Substitutions in a minibinder against methionine--tRNA ligase

An arginine on a target loop, met by side chains from two binder helices, marks this site on methionine--tRNA ligase from Planctomycetota, the enzyme that attaches methionine to its tRNA.

Target sequence: MAENQENEAGDAAEAETPITFDDFTKVELRTAKVLEVEPHPKADRLWLLKIDGGDEQRQIVAGVRSHYTADELLGKTIVVVWNLQPATIRGVESKGMLLAVQDGEVVRLLGPDGKVSPGCRVG

Starting binder, 82 residues: QKYSKEQLAVFRSMLAEAERAAKGYTSQYRKDMKKDVEDIIEEALEKYGGDDFEAFKAEALKDFGELILAYFQSGYRPRRNR

Co-folded model of the target and the binder:
């Protein structure tokens, strides 16, 4: 039995159903530069990232600590969902979500393939 | 630390849900999430002890919901089964 279908039914349906361009434009994607990296105070396997989105600096919580060290993240330009509804994660506010890919046991962040300023619109 | 029967049931339920939610993710992600669930339970036990089960449960479930959200908001998802 493919339990993924039950747990991911919404994702599977969305992936198989075309969206409109208007749907895509609802998501605000930006480049952002990682300015600071700190362990989450109450979740040892999460990073707190202070990021520069160009016109605003924010904090996000990211679950990539097992795949990236703080040194590897510091100064990196990443892609962030900027208009994601804020969330509270173990007592810490998170205002956005970075994008990454999983390839088997490997996780890699999305970012530009060359140097760009923080705050560029993506897509 | 010894868990009451009711506290252990909450712990086991959270672990089972975490395992289902993490299906298809990396083995390290699953290991990390399990450890964080354990930490949530230990912190709730420390804060409320055995005398206030409802406060223990409310705190643990709130932290668990936030934890699950953080891991899903890591920006990656496993491949769909075909």
């Amino acid at each position: 039995m493919a339990e993924n279908q039950e747990n991911e039914a919404g994702d599977a349906a969305e992936a198989e159903t075309p969206i409109t361009f208007d749907d895509f434009t609802k998501v605000e994607l930006r480049t952002a530069k990682v300015l600071e990296v700190e362990p989450h105070p109450k979740a040892d396997r999460l990073w707190l990232l202070k990021i520069d989105g160009g016109d605003e600096q924010r904090q996000i919580v990211a679950g990539v600590r097992s795949h990236y060290t703080a040194d590897e993240l510091l100064g990196k330009t990443i892609v962030v969902v900027w208009n994601l509804q804020p969330a509270t994660i173990r007592g810490v506010e998170s205002k956005g979500m970075l994008l990454a890919v999983q390839d088997g046991e490997v996780v890699r962040l999305l970012g530009p393939d060359g140097k760009v300023s923080p705050g560029c619109r993506v897509g | 630390q010894k868990y009451s029967k009711e506290q252990l049931a909450v712990f086991r339920s959270m672990l089972a849900e975490a395992e289902r939610a993490a299906k298809g993710y990396t083995s390290q992600y699953r290991k990390d999430m399990k450890k964080d669930v354990e930490d949530i339970i230990e912190e709730a036990l420390e804060k409320y002890g055995g005398d206030d089960f409802e406060a223990f449960k409310a705190e643990a479930l709130k932290d668990f919901g936030e934890l699950i959200l953080a891991y899903f908001q890591s920006g990656y998802r496993p491949r769909r089964n075909r």

All structures and outcomes here are computed predictions, not measurements. Each variant is built on and compared with the reference, the best design so far. Substitutions are always in the binder.

How does Tyr29→Met compare with the starting reference? This helix 2 tyrosine has no stable contact with the target.

Result: It probably matches the reference, so tyrosine stays. Methionine rests against target His67, but binder Asp32 loses its hydrogen bond to target Ser66 and binder Tyr76 loses some packing, which may cancel the gain.

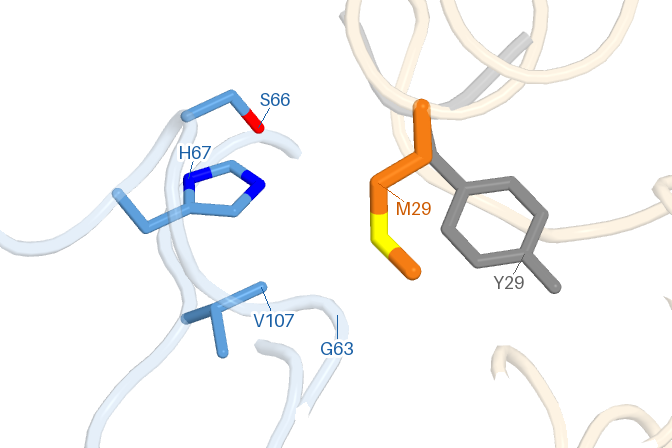
Tyr29→Met beside target Gly63, Ser66, His67 and Val107, with the old side chain gray, the new one orange and target residues blue. These views use one predicted model apiece and draw its polar contacts as dashes; the text goes by what most predictions agree on, which may be fewer bonds.

How would Asp63→Glu/Glu66→Lys change the interaction? In helix 3, Asp63 forms a salt bridge with target Arg90, while Glu66 lies along target Thr88, Ile89 and Arg90 and hydrogen-bonds to the backbone of Arg90 and Gly91.

Result: It is predicted to weaken it greatly, and both are dropped. No reliable binding arrangement emerges. Lysine cannot accept those hydrogen bonds and may repel the arginine, though neither substitution is tested alone.

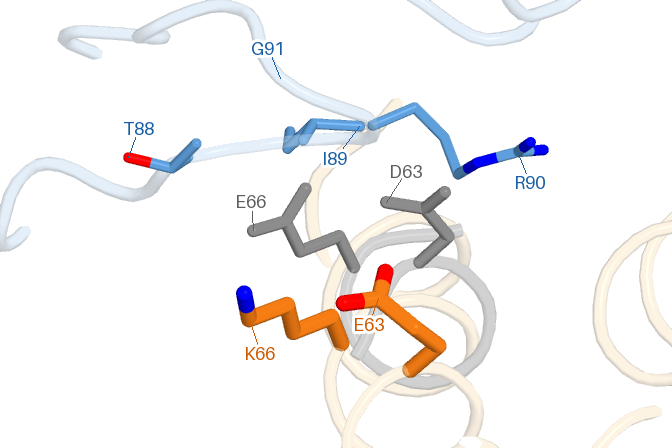
Asp63→Glu/Glu66→Lys beside target Thr88, Ile89, Arg90 and Gly91.

Is Thr26→Gln one to keep, cut or treat with indifference? This loop threonine nestles against target His67, Gln102 and Glu105.

Result: Cut; predicted binding worsens sharply. The binder cannot be placed with confidence, perhaps because the longer, flexible side chain fits this niche poorly.

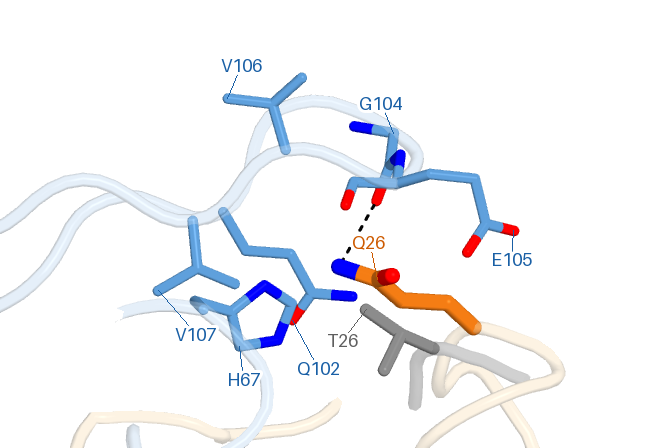
Thr26→Gln among target His67, Gln102, Glu105 and Val107.

How is binding affected by Leu67→Ile? The leucine, in helix 3, makes no consistent target contact.

Result: Positively, in the prediction, and this becomes the reference. Isoleucine packs against target Arg90, although binder Glu66 loses its bond to target Gly91 and binder Leu69 leaves target Ala87. Branching nearer the backbone may bring nonpolar surface against the arginine's stem.

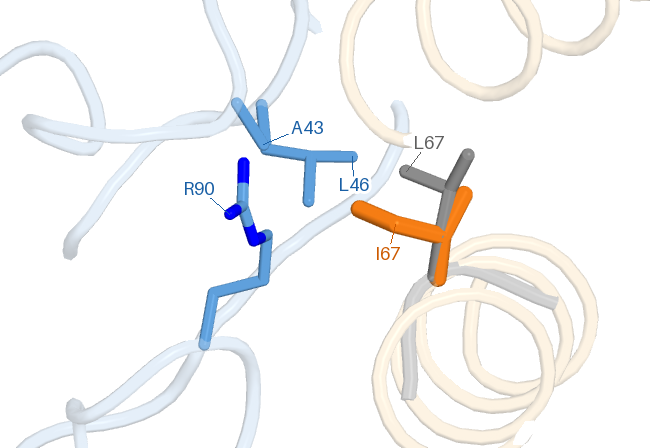
Leu67→Ile near target Ala43, Leu46 and Arg90.

How does Tyr25→Ser/Ile40→Tyr compare with the reference? Loop residue Tyr25 grazes target Gln102, and Ile40 in helix 2 leans on target Arg90.

Result: It probably underperforms and is set aside. Both new residues keep those contacts, but binder Ile67 loses target Arg90 and binder Tyr76 loses target Ala100. The new ring may crowd the arginine, or removing Tyr25 may loosen the binder's loop.

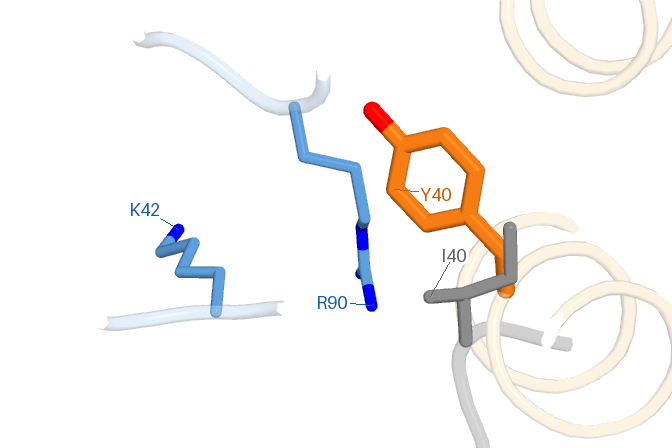
Ile40→Tyr beside target Lys42 and Arg90.

What would Glu43→Leu/Ile67→Glu do to the interaction? Glu43 in helix 2 forms a salt bridge with target Arg90, which Ile67 also touches.

Result: It is expected to weaken it severely, so neither is kept. No dependable pose is found. Losing both the salt bridge and the nonpolar packing is a plausible cause, with each one's share unknown.

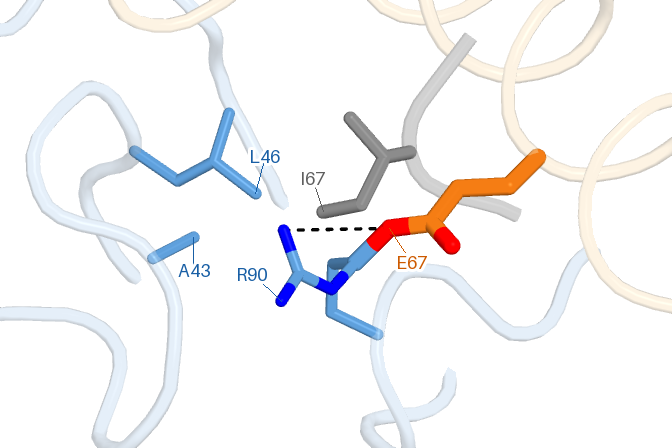
Ile67→Glu near target Ala43, Leu46 and Arg90.

What is the call on Thr26→His? In the present reference, the threonine hydrogen-bonds to target His67 and still touches target Gln102 and Glu105.

Result: Cut; modelled binding worsens. Histidine keeps those neighbours, reaches target Val107 and makes a backbone hydrogen bond to target Gln102, but loses the bond to His67. Its bulk may cost more than the added contacts return.

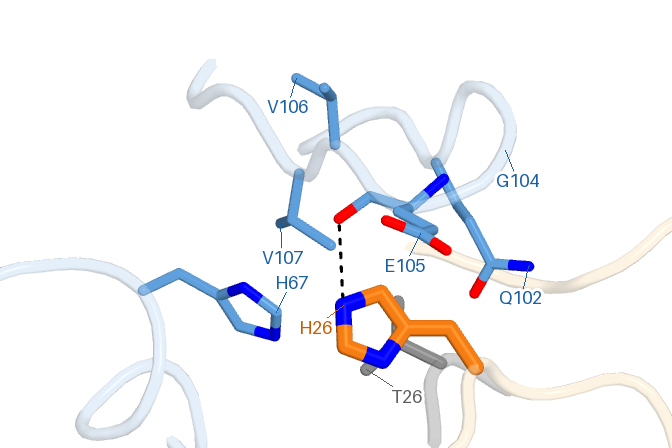
Thr26→His among target His67, Gln102, Glu105 and Val107.

How does binding respond to Tyr29→Met/Asp36→Gly? In helix 2, Tyr29 now brushes target Gly63, Ser66 and His67, while Asp36 touches target Ala43 and forms a salt bridge with target Arg45.

Result: Positively, by prediction, and both enter the reference. Methionine meets target His67, glycine has no lasting contact, and binder Tyr71 gains target Gly63. Binder Asp39 also loses its salt bridge to target Arg45. Since methionine alone is neutral earlier, trimming position 36 may help the helices settle, but glycine is never tested separately.

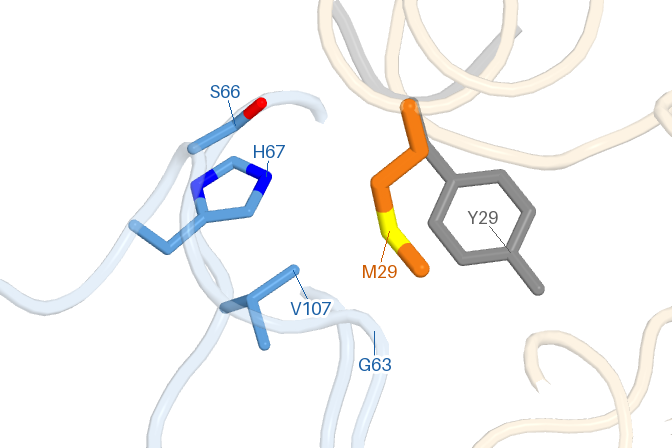
Tyr29→Met beside target Gly63, Ser66, His67 and Val107.

How does Ser74→His measure up to the reference? This serine ends helix 3, sitting against target Gly63 and hydrogen-bonding to its backbone.

Result: It probably falls far short, and serine stays. Histidine instead contacts target Ala100, with a hydrogen bond between their backbones, while binder Thr26 and Glu66 lose their bonds to target His67 and Arg90. The ring seems too large for the serine's place, disturbing distant contacts.

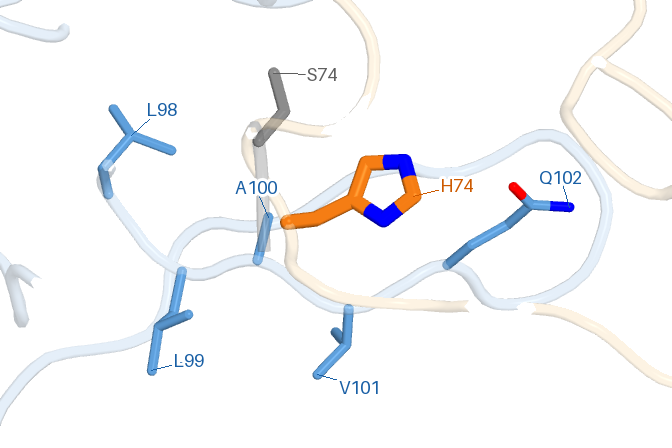
Ser74→His near target Leu99, Ala100 and Val101, with the old binder laid onto the new pose.

How would Asp32→Glu alter the interaction? This helix 2 aspartate packs and forms a salt bridge with target Arg45, and hydrogen-bonds to target Ser66.

Result: It is predicted to weaken it, so aspartate stays. Glutamate keeps the salt bridge but loses the packing on Arg45 and only touches Ser66. With charge unchanged, the extra length is the likely problem.

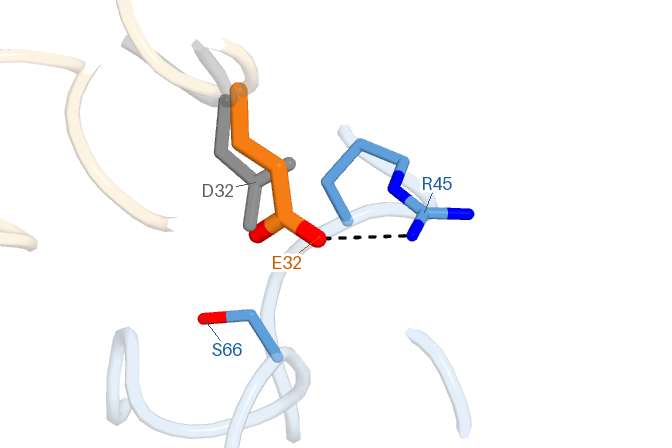
Asp32→Glu beside target Arg45 and Ser66.

Keep, cut or indifferent for Asp32→Glu/Glu66→His? Asp32 engages target Arg45 and Ser66; Glu66 lies on target Thr88 and Ile89 and bonds to the backbone of target Arg90.

Result: Cut; computed binding is far worse. The binder adopts a different pose, with histidine against target Leu84 and Ala87 and glutamate still paired with Arg45. The loss exceeds that of Asp32→Glu alone, suggesting that Glu66 helps fix the binder's position.

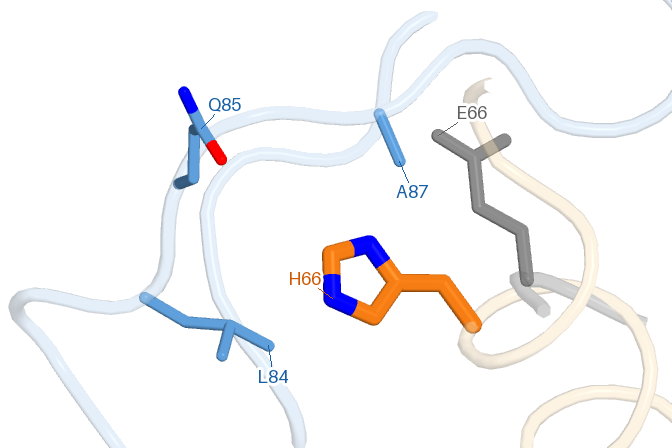
Glu66→His near target Leu84, Gln85 and Ala87, with the old binder laid onto the new pose.

How is binding affected by Tyr76→Ile? The tyrosine, in the loop after helix 3, currently rests only on target Gln102.

Result: Positively, as modelled, and isoleucine is carried forward. It contacts target Ala100 and Val107 as well as Gln102. A compact, branched hydrocarbon apparently fits this partly nonpolar patch better than the ring.

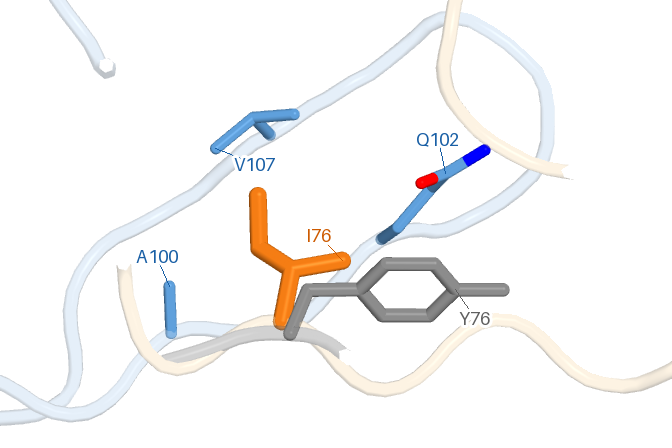
Tyr76→Ile beside target Ala100, Gln102 and Val107.

How does Thr26→Pro fare against the reference? The threonine still hydrogen-bonds to target His67 and contacts target Gln102 and Glu105.

Result: It probably matches it, and threonine stays. Proline gives up the hydrogen bond, keeps the packing and adds target Val107, while binder Ile76 loses target Ala100. Taken with glutamine and histidine, this suggests that compactness matters more here than the bond.

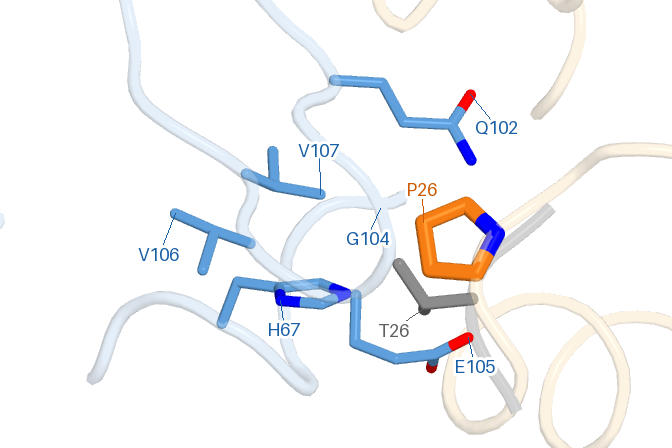
Thr26→Pro among target His67, Gln102, Glu105 and Val107.

How would Ser74→Trp change the interaction? The serine remains hydrogen-bonded to the backbone of target Gly63.

Result: It is expected to weaken it greatly and is dropped. Tryptophan lies on target Ala100 instead. Binder Thr26 loses its bond to target His67, binder Met29 leaves that histidine, and binder Leu69 leaves target Ile89. Despite a new salt bridge from binder Glu43 to target Lys42, bulk here again appears to unseat the binder.

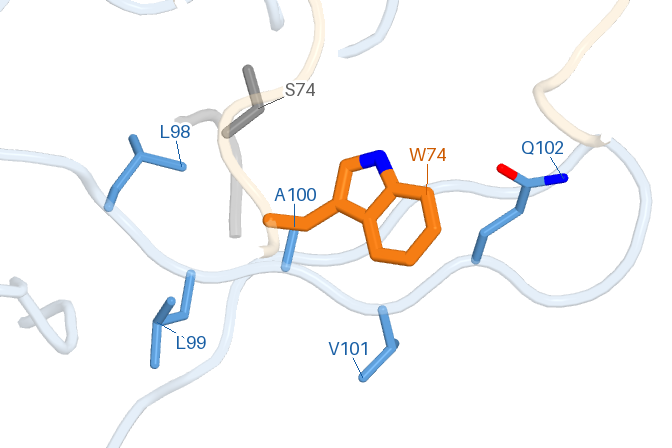
Ser74→Trp near target Leu99, Ala100 and Val101, with the old binder laid onto the new pose.

What is the verdict on Asp32→Ser? The aspartate pairs with target Arg45 and hydrogen-bonds to target Ser66.

Result: Indifferent; predicted binding is flat, and the reference stands. Serine only skims Arg45, but binder Asp39 picks up a salt bridge to it, possibly compensating. Position 32 seems to tolerate lost charge better than added length.

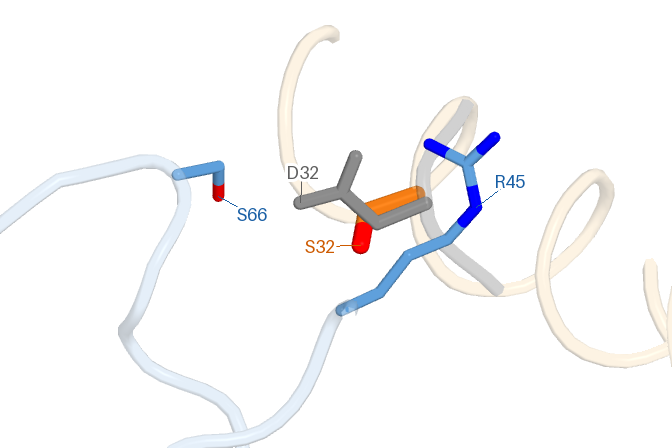
Asp32→Ser beside target Arg45 and Ser66.

How does Ile67→Arg affect binding? The isoleucine lies against target Arg90.

Result: Very negatively, by prediction, so isoleucine stays. No trustworthy arrangement of the complex appears. A long, positive side chain probably repels the target's arginine while sacrificing the snug packing.

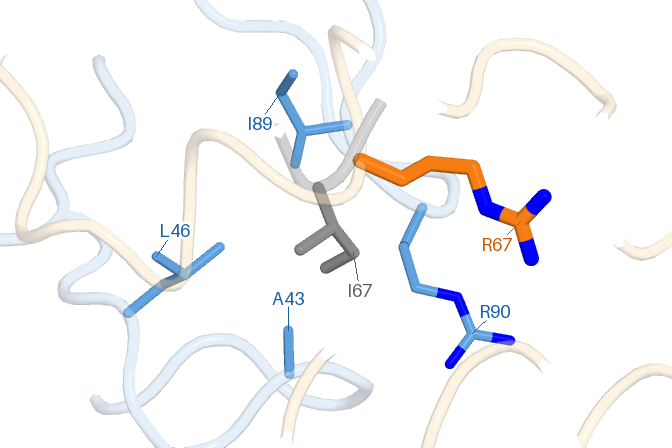
Ile67→Arg near target Leu46, Ile89 and Arg90, with the variant laid onto the earlier design's pose.

How does Ile76→Glu compare with the reference? The isoleucine covers target Ala100, Gln102 and Val107.

Result: It probably underperforms by a wide margin and is discarded. The binder's placement becomes uncertain. Burying a carboxylate against alanine and valine would likely strip away its water with little in return.

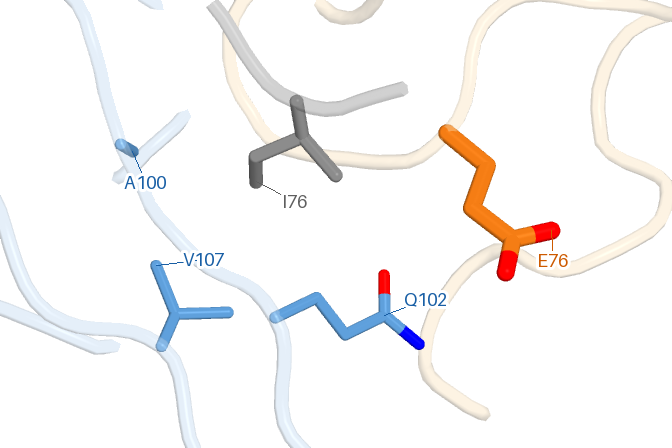
Ile76→Glu beside target Ala100, Gln102 and Val107, with the variant laid onto the earlier design's pose.

What would Asp32→Glu do to the interaction with binder Ile76 in place? The aspartate still engages target Arg45 and Ser66.

Result: It is predicted to weaken it again and is not kept. Glutamate holds the salt bridge and touches both residues, but the hydrogen bond to Ser66 disappears, as does that from binder Ser74 to target Gly63. The longer chain may nudge the binder out of position.

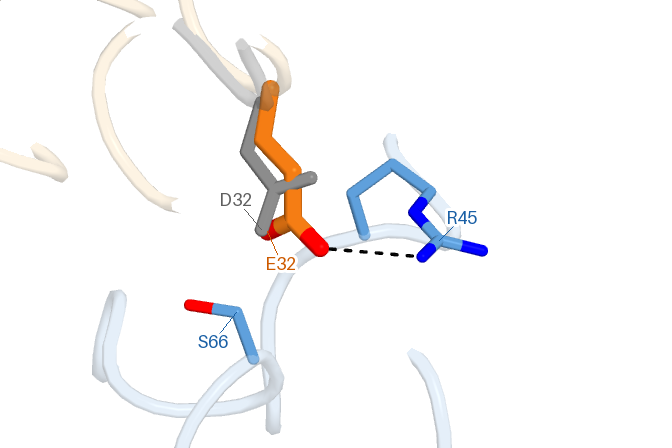
Asp32→Glu with target Arg45 and Ser66.

The best design overall carries Tyr29→Met/Asp36→Gly/Leu67→Ile/Tyr76→Ile and is predicted to bind far better than the start.

Its sequence: QKYSKEQLAVFRSMLAEAERAAKGYTSQMRKDMKKGVEDIIEEALEKYGGDDFEAFKAEALKDFGEIILAYFQSGIRPRRNR

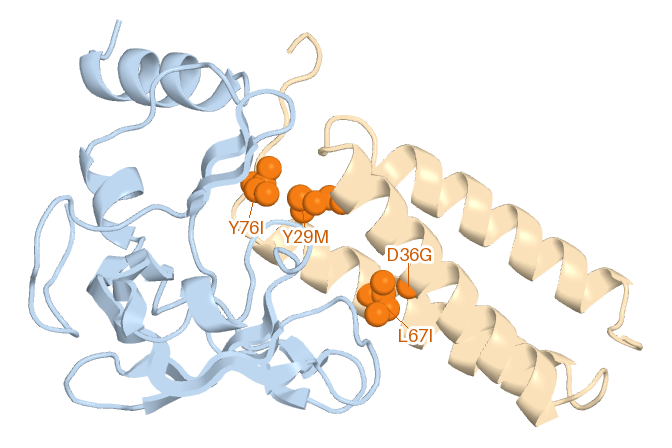
The whole final complex, with the target pale blue, the binder pale orange and side chains that differ from the start as orange spheres.

The predictions favor a binder that surrounds target Arg90 with acidic and nonpolar side chains: Glu43 and Asp63 for salt bridges, Ile40 and Ile67 for packing, and Glu66 for a hydrogen bond to its backbone. Of these, only position 67 is varied alone. A second nonpolar contact, binder Ile76, suits target Ala100, Gln102 and Val107, while the backbones of binder Gly24 and Gly75 bond to target Gln102 and Ala100.

Elsewhere on the binder, the predictions favor compact residues: serine at 74 against target Gly63, threonine or proline at 26 beside target His67, and aspartate or serine at 32 near target Arg45. Methionine at 29 and glycine at 36 are favored as a pair, even at the cost of salt bridges to that arginine. The choices to avoid, on these predictions, are large rings at 74, longer side chains at 26 or 32, charge at 67 or 76, and histidine or possibly lysine in place of Glu66.